# A nanobody interface with Priestia RNA 2',3'-cyclic phosphodiesterase

The site on this RNA 2',3'-cyclic phosphodiesterase from Priestia poses a mixed chemical problem. Aromatic side chains and exposed loop backbone lie among charged groups of both signs, so a nanobody must cover nonpolar surface while satisfying the polar groups it buries. All structures and binding changes described here are computed predictions, not measurements.

Target: MKGDKHYFIGINVPVSIAHQAENWAKELIPFPFKQWTYPDDYHITLQFLGFLGDKKEKLITRLKEVASRHSSFSLQTGQYDVFGAYNKPRVLYVSLRPNDKLMNLQRDIQALWGDLSGLYEKRPYRPHITIAKKWGGEAGLLEEQLKQTSIEEQFQVSSFALFEVHPASKPKYKKILSFSLQSQ

Starting nanobody: QVQLQESGGGLVQPGGSLTLSCAASGYTFSDSDMGWFRQAPGKENEGVAAIGYSRGIPTYADSVKGRFTISRDNAKDTVYLRMNSLKPEDTAIYYCASPVFGRDYNDFEIYWGQGTQVTVSS

Backbone model:
Amino acid sequence: MKGDKHYFIGINVPVSIAHQAENWAKELIPFPFKQWTYPDDYHITLQFLGFLGDKKEKLITRLKEVASRHSSFSLQTGQYDVFGAYNKPRVLYVSLRPNDKLMNLQRDIQALWGDLSGLYEKRPYRPHITIAKKWGGEAGLLEEQLKQTSIEEQFQVSSFALFEVHPASKPKYKKILSFSLQSQ
Amino acid sequence: QVQLQESGGGLVQPGGSLTLSCAASGYTFSDSDMGWFRQAPGKENEGVAAIGYSRGIPTYADSVKGRFTISRDNAKDTVYLRMNSLKPEDTAIYYCASPVFGRDYNDFEIYWGQGTQVTVSS
């Protein structure tokens, strides 16, 4: 499969956090994940979009309106954890401390996409920064090991972006357009 | 194991019609969006059409709007692309794609079929 035109809305992760997560991931024993996130691809997903087609221009207009209603905010990273079972994890990630401003922003973007696409997602949104996917081993990670380690970095979110997915590239996610949040 | 298999491609004269099918297995098809993409020789992959999983509001590329129709049959785990008024510019390998979700909304992977060739020529 070559290139694509899948899109998502997300927040860039600062380089310092990406480097810390990468360094920690190299120390895990064992590391049998089949897919590791390239450091320049570390991000927080707000909304998966897929193919935009004739919805692209209206989406961009609506995203500018959403951005105008939200202020900058701080996020703090937390513990490493997994989606799936600890003995057969699917996704290794860095957690984020609870943040109402992030959840409000995500809710508005999700609602906007629902209006344009007819997709009304009912699954919970769990903000995170993916480090690796697709477990390839039989031994799992120890829950205790993951929960004893954290990044504990605070960073400012002043924008979100529309990303285009290029699965054969490194970095895989190309920022198409950025949307600035209001100061304060 | 997630699998997507396209079929229905072939050679057709300009102005002709074809219907492509994409059969899905190994996941809950009714929970996933489906899209058709195409790649012509020497060109980048481009989106053609997409349809959402719940109520299915279709999205089309401008170049195919009015000529192509995407639909899905959740009972058969299949998405279709009906292509009418085909032009030489529609010649490409056509791929279906789907995001496949875990338990949480933002825990997904995009899967692609192997493609089916559509050739529009005299």

Numbering is sequential along each chain, without an antibody scheme. Each candidate carries mutations in the binder and is compared with the reference, the best design up to that point.

## The CDR3 and CDR2 contact surfaces

With R to W at position 103, the binder's engagement with the target likely fades. The original CDR3 arginine only grazes target R90 and R123, yet the tryptophan candidate cannot be placed reliably. Such light contacts do not explain the loss, and the starting design remains the reference.

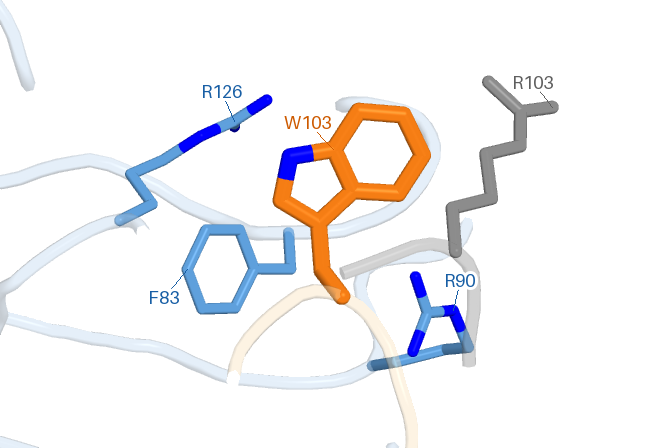
R to W at position 103, overlaid on the earlier pose, with the old side chain gray, the new one orange and target F83, R90 and R126 blue. Only one of the repeated predictions is pictured each time, with dashes for its possible hydrogen bonds; the text follows the consensus of the predictions, so the two can differ.

Carrying Y to N at position 53 and P to Y at position 99, the binder is predicted to attach more firmly. In CDR2, Y53 lay against target L119 and hydrogen-bonded to E121, whereas N53 bonds to the backbone of Y120. Binder S54 and R55 also gain backbone bonds to that stretch of the target. In CDR3, P99 met only target F48, while Y99 covers H6, F48 and G50 and hydrogen-bonds to H6, using both its ring and its polarity. Some framework contacts with the target's N-terminus disappear. Neither mutation can be credited alone, and both enter the new reference.

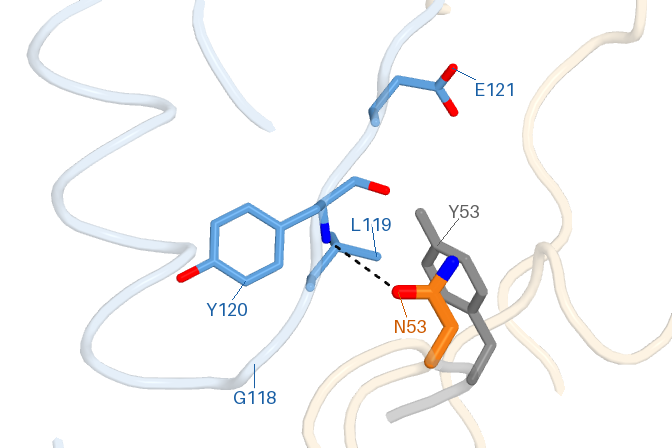
Y to N at position 53, with target G118, L119, Y120 and E121.

One would expect I to R at position 57 to make the binder hold more weakly than the reference. The CDR2 isoleucine rests against target S117 and G118. Arginine makes a backbone hydrogen bond with target K55 but brings its charge close to K58, and binder S54 and R55 lose contacts. Repulsion and lost packing probably outweigh the new bond, so I57 stays.

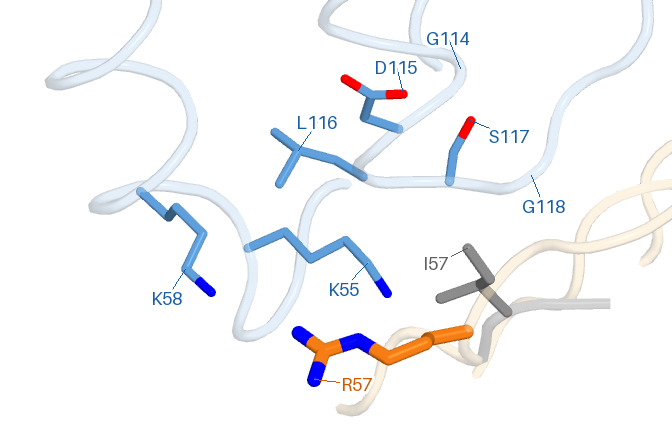
I to R at position 57, with target K55, K58 and G114 through G118.

For the complex, Y to K at position 105 is predicted to be a strongly affinity-reducing change. In the reference, this CDR3 tyrosine sits against target F83 and V91; with lysine, no dependable arrangement emerges. A flexible, charged chain is plausibly a poor substitute for a ring on that nonpolar patch. Y105 is retained.

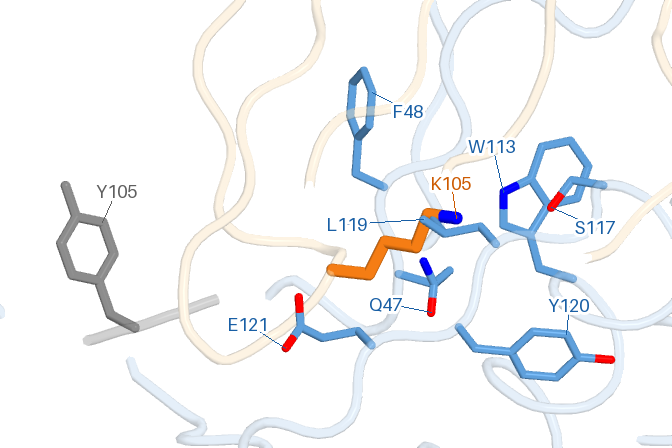
Y to K at position 105, overlaid on the earlier pose, with target residues including F48, L119 and E121.

In this binder, R to F at position 55 reduces predicted binding. The CDR2 arginine forms a salt bridge with target D115 and hydrogen bonds to the backbone of G114 and G118. Phenylalanine keeps no lasting contact, the binder shifts, and its N53 and S54 lose bonds to the same loop. Despite new contacts elsewhere, the result suggests that R55 anchors CDR2, and it is kept.

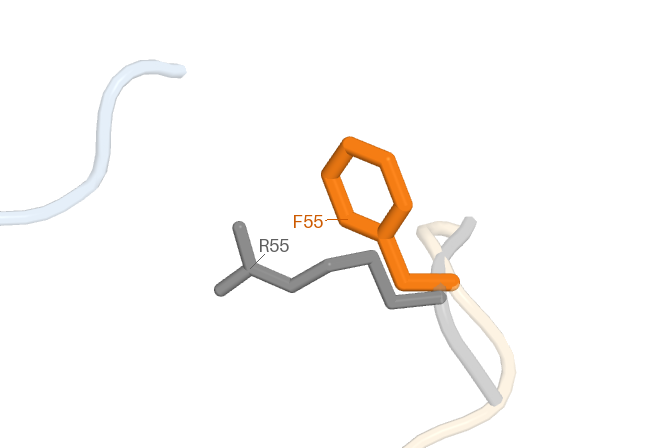
R to F at position 55, with the old binder overlaid on the new pose and no target residue near enough to draw.

## CDR3 charges and aromatic rings

Given D to Q at position 104 and E to Y at position 109, the binder is expected to bind less strongly. Binder D104 and E109 form salt bridges with target R90 and K134, respectively. Q104 merely brushes R123, while Y109 leans on K133 and K134. The pose moves and CDR2 loses backbone bonds. Lost charge pairing is a likely cause, although the two effects cannot be separated. The reference is unchanged.

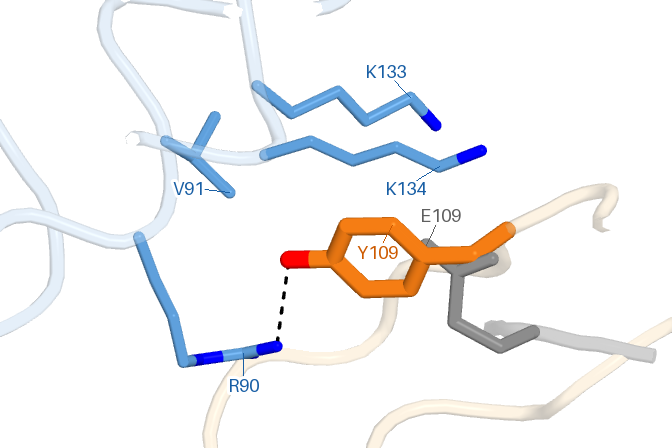
E to Y at position 109, with target R90, V91, K133 and K134.

With Y to R at position 105 and D to Q at position 107, engagement likely fades sharply. The candidate gives up the ring against target F83 and V91 and the acid paired with K133, and its placement becomes uncertain. This agrees with the lysine result at position 105 but leaves the cost of Q107 unknown. Neither mutation is kept.

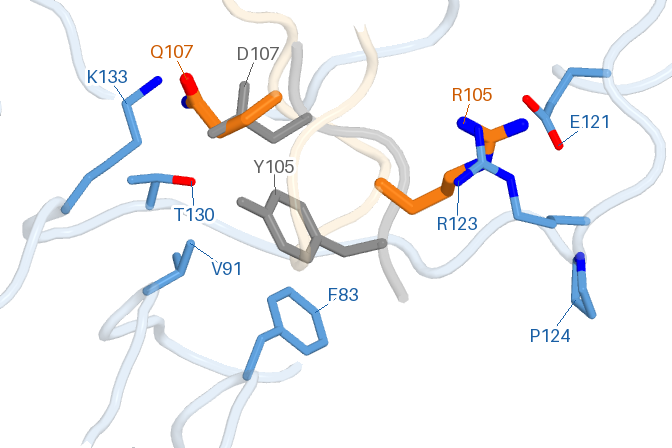
Y to R at position 105 and D to Q at position 107, overlaid on the earlier pose, with target residues including F83, V91 and K133.

Carrying Y to M at position 99 and F to L at position 101, the binder is predicted to attach far less firmly. Binder Y99 covers target H6, F48 and G50, and F101 meets F48 and L119. No credible complex is found with the replacements. Both remain hydrophobic, so ring shape or the tyrosine's hydrogen bond may be what is missing. Both aromatics stay.

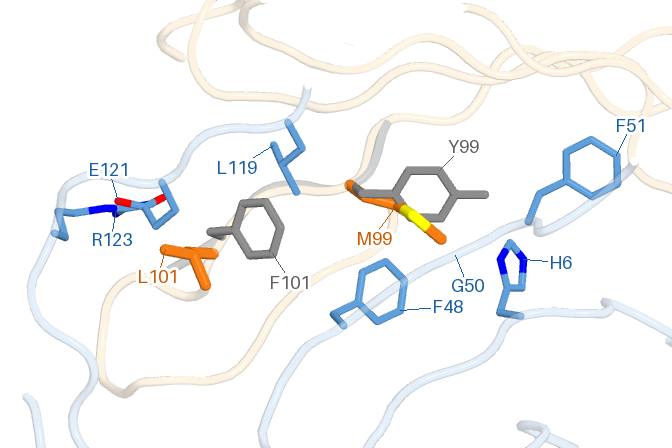
Y to M at position 99 and F to L at position 101, overlaid on the earlier pose, with target residues including H6, F48 and L119.

## CDR2 and the surface around target F48 and F51

One would expect G to L at position 52 with F to T at position 108 to give much weaker binding. G52 in CDR2 lightly meets target S117, G118 and L119, while F108 in CDR3 rests on F48. The candidate has no well-defined pose. Added bulk or the missing ring could each be responsible, and neither mutation advances.

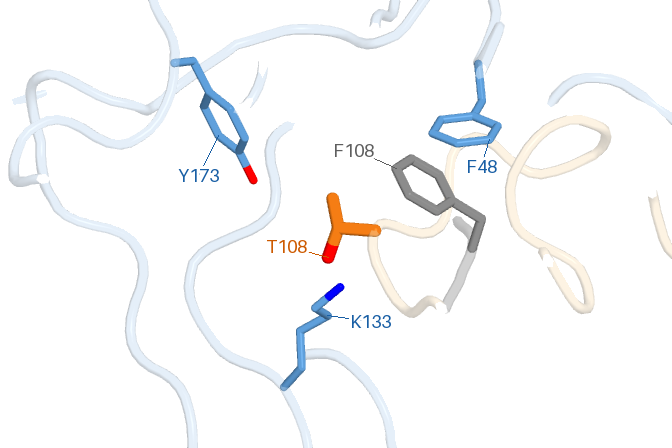
F to T at position 108, overlaid on the earlier pose, with target F48, K133 and Y173.

Together, A to V at position 50 and R to H at position 103 are predicted to lower affinity greatly. A50 in CDR2 just reaches target F51, and binder R103 lies near the like-charged target R90. Although histidine might ease that repulsion, the candidate cannot be positioned with confidence. The contacts identify no cause, and the reference stands.

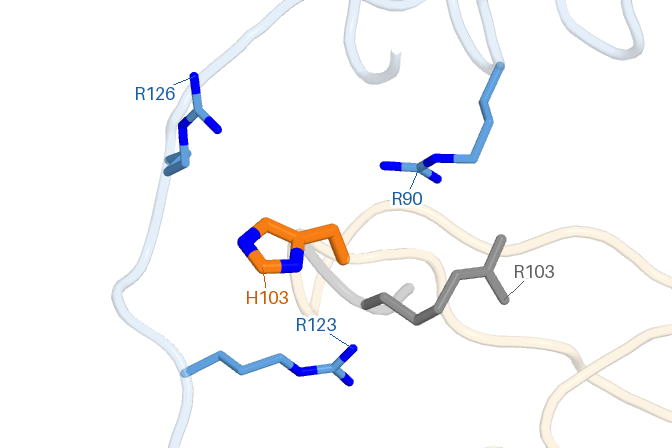
R to H at position 103, with target R90, R123 and R126.

On its own, G to L at position 52 greatly reduces predicted binding. The glycine's slight contact with target S117 through L119 gives way to an unresolved binding mode. This mutation is therefore sufficient for a large loss, perhaps because CDR2 needs glycine's small size or backbone freedom. G52 stays.

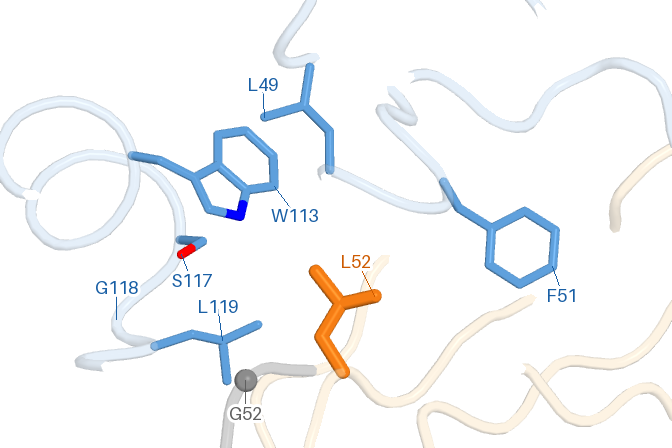
G to L at position 52, with target L49, F51, W113, S117, G118 and L119.

With N to S at position 53 and I to L at position 57, the binder is expected to bind far less strongly. Binder N53 bonds to the backbone of target Y120 and I57 lies along S117 and G118, but the candidate finds no reliable fit. Serine's shorter reach or leucine's different branching may matter despite the similar chemistry. Neither is adopted.

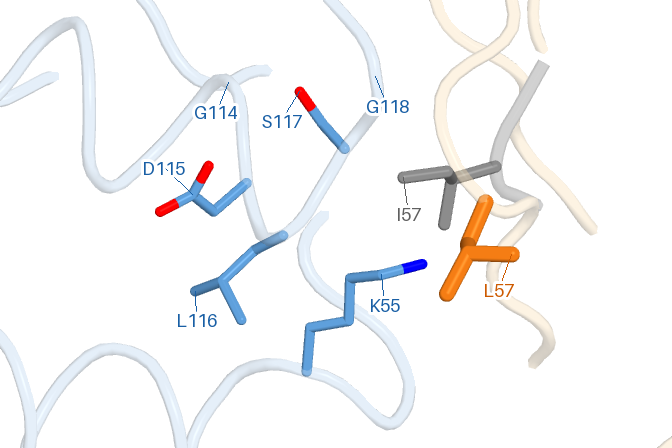
I to L at position 57, overlaid on the earlier pose, with target K55 and G114 through G118.

## CDR1 and the neighboring loops

With D to G at position 33, engagement likely intensifies greatly. The CDR1 aspartate presses against target L119, which glycine scarcely reaches. Binder N53 gains a backbone bond with target G118, Y99 bonds to the backbone of F51, and F101 trades F48 for Y120, while binder R55 loses its bond to G118. Removing a charge from beside a hydrophobic side chain plausibly eases the cost of shedding water. This candidate becomes the reference.

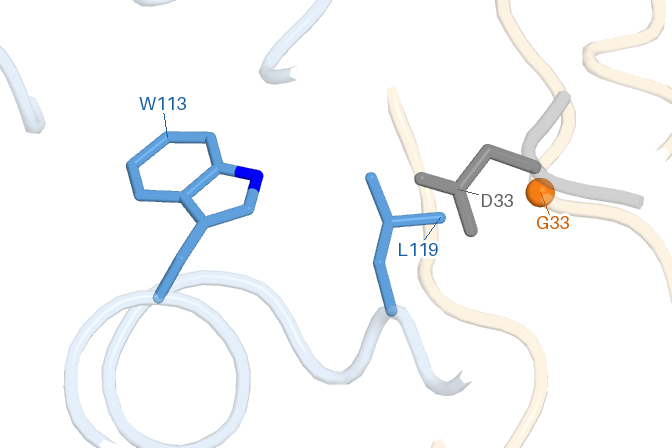
D to G at position 33, with target W113 and L119.

Carrying G to L at position 52 and D to N at position 107, the binder is predicted to attach far less firmly. Here L52 does contact target W113 and L119, but binder N53 and S54 lose their backbone-to-backbone bonds with G118, despite some new CDR2 contacts. N107 only skims target K133, replacing a salt bridge. The rearrangement suggests that leucine disturbs CDR2, while the separate effect of N107 remains unknown. Both mutations are dropped.

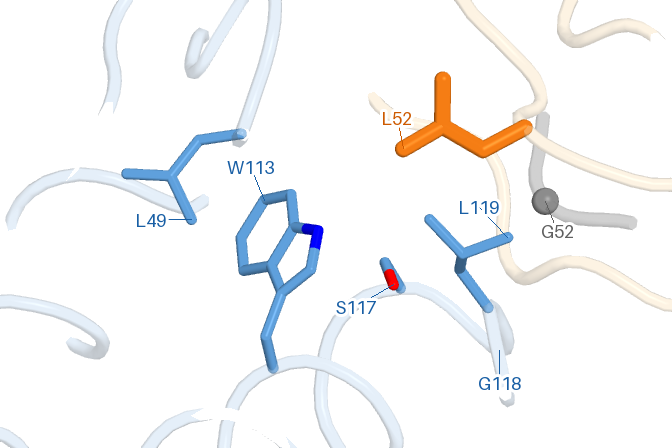
G to L at position 52, with target L49, W113, S117, G118 and L119.

One would expect Y to K at position 99 to weaken binding greatly. The tyrosine spans target H6, F48 and G50 and hydrogen-bonds to H6 and the F51 backbone. The lysine candidate yields no trustworthy pose, probably because it supplies a charge where a flat, polar ring fits. Y99 is retained.

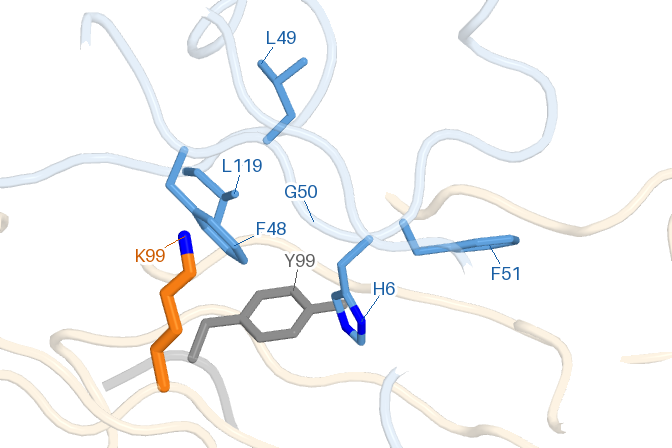
Y to K at position 99, overlaid on the earlier pose, with target H6, F48 through F51, and L119.

For the complex, G to L at position 33 is predicted to be roughly affinity-neutral. Leucine makes fuller contact with target L119, while binder Y99 loses its bond to F51 and F101 exchanges Y120 for R123. Since glycine and leucine perform alike, the earlier gain probably reflects removal of the acid more than the creation of space. The reference keeps G33.

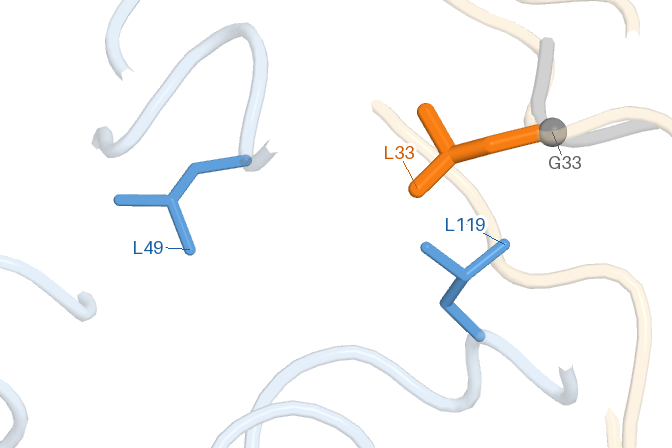
G to L at position 33, with target L49 and L119.

## The resulting complex

The best design carries D to G at position 33, Y to N at position 53 and P to Y at position 99. Its interface is modelled with confidence, and its predicted binding is far stronger than that of the starting nanobody.

Final nanobody: QVQLQESGGGLVQPGGSLTLSCAASGYTFSDSGMGWFRQAPGKENEGVAAIGNSRGIPTYADSVKGRFTISRDNAKDTVYLRMNSLKPEDTAIYYCASYVFGRDYNDFEIYWGQGTQVTVSS

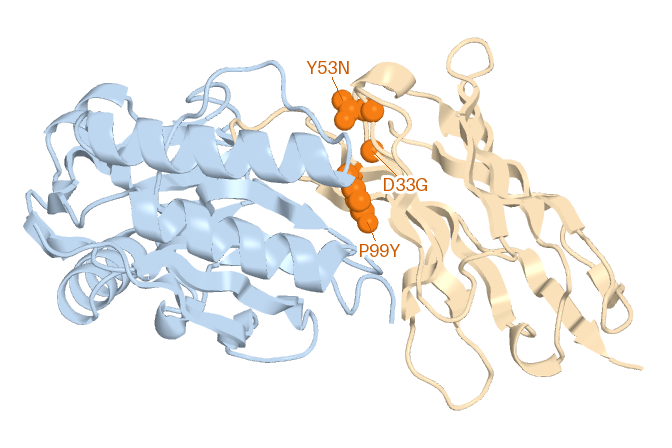
The final complex, with the target pale blue, the binder pale orange and side chains that differ from the start as orange spheres.

## What the target asks of a binder

In CDR3, the predictions favor aromatic side chains: Y99 over target H6, F48 and G50, and Y105 against F83. Binder F101 and F108 add aromatic contacts, and D104 and D107 pair with target R90 and K133, although these were changed only in combination.

In CDR2, they favor glycine at 52, hydrogen bonding from N53 and S54 to the target's G118–Y120 backbone, arginine at 55 facing target D115, and isoleucine at 57. In CDR1, they favor an uncharged residue at 33 beside target L119, either glycine or leucine.

The predictions argue against an acid at binder position 33, positive charge at 57, 99 or 105, leucine at 52, phenylalanine at 55 and tryptophan at 103.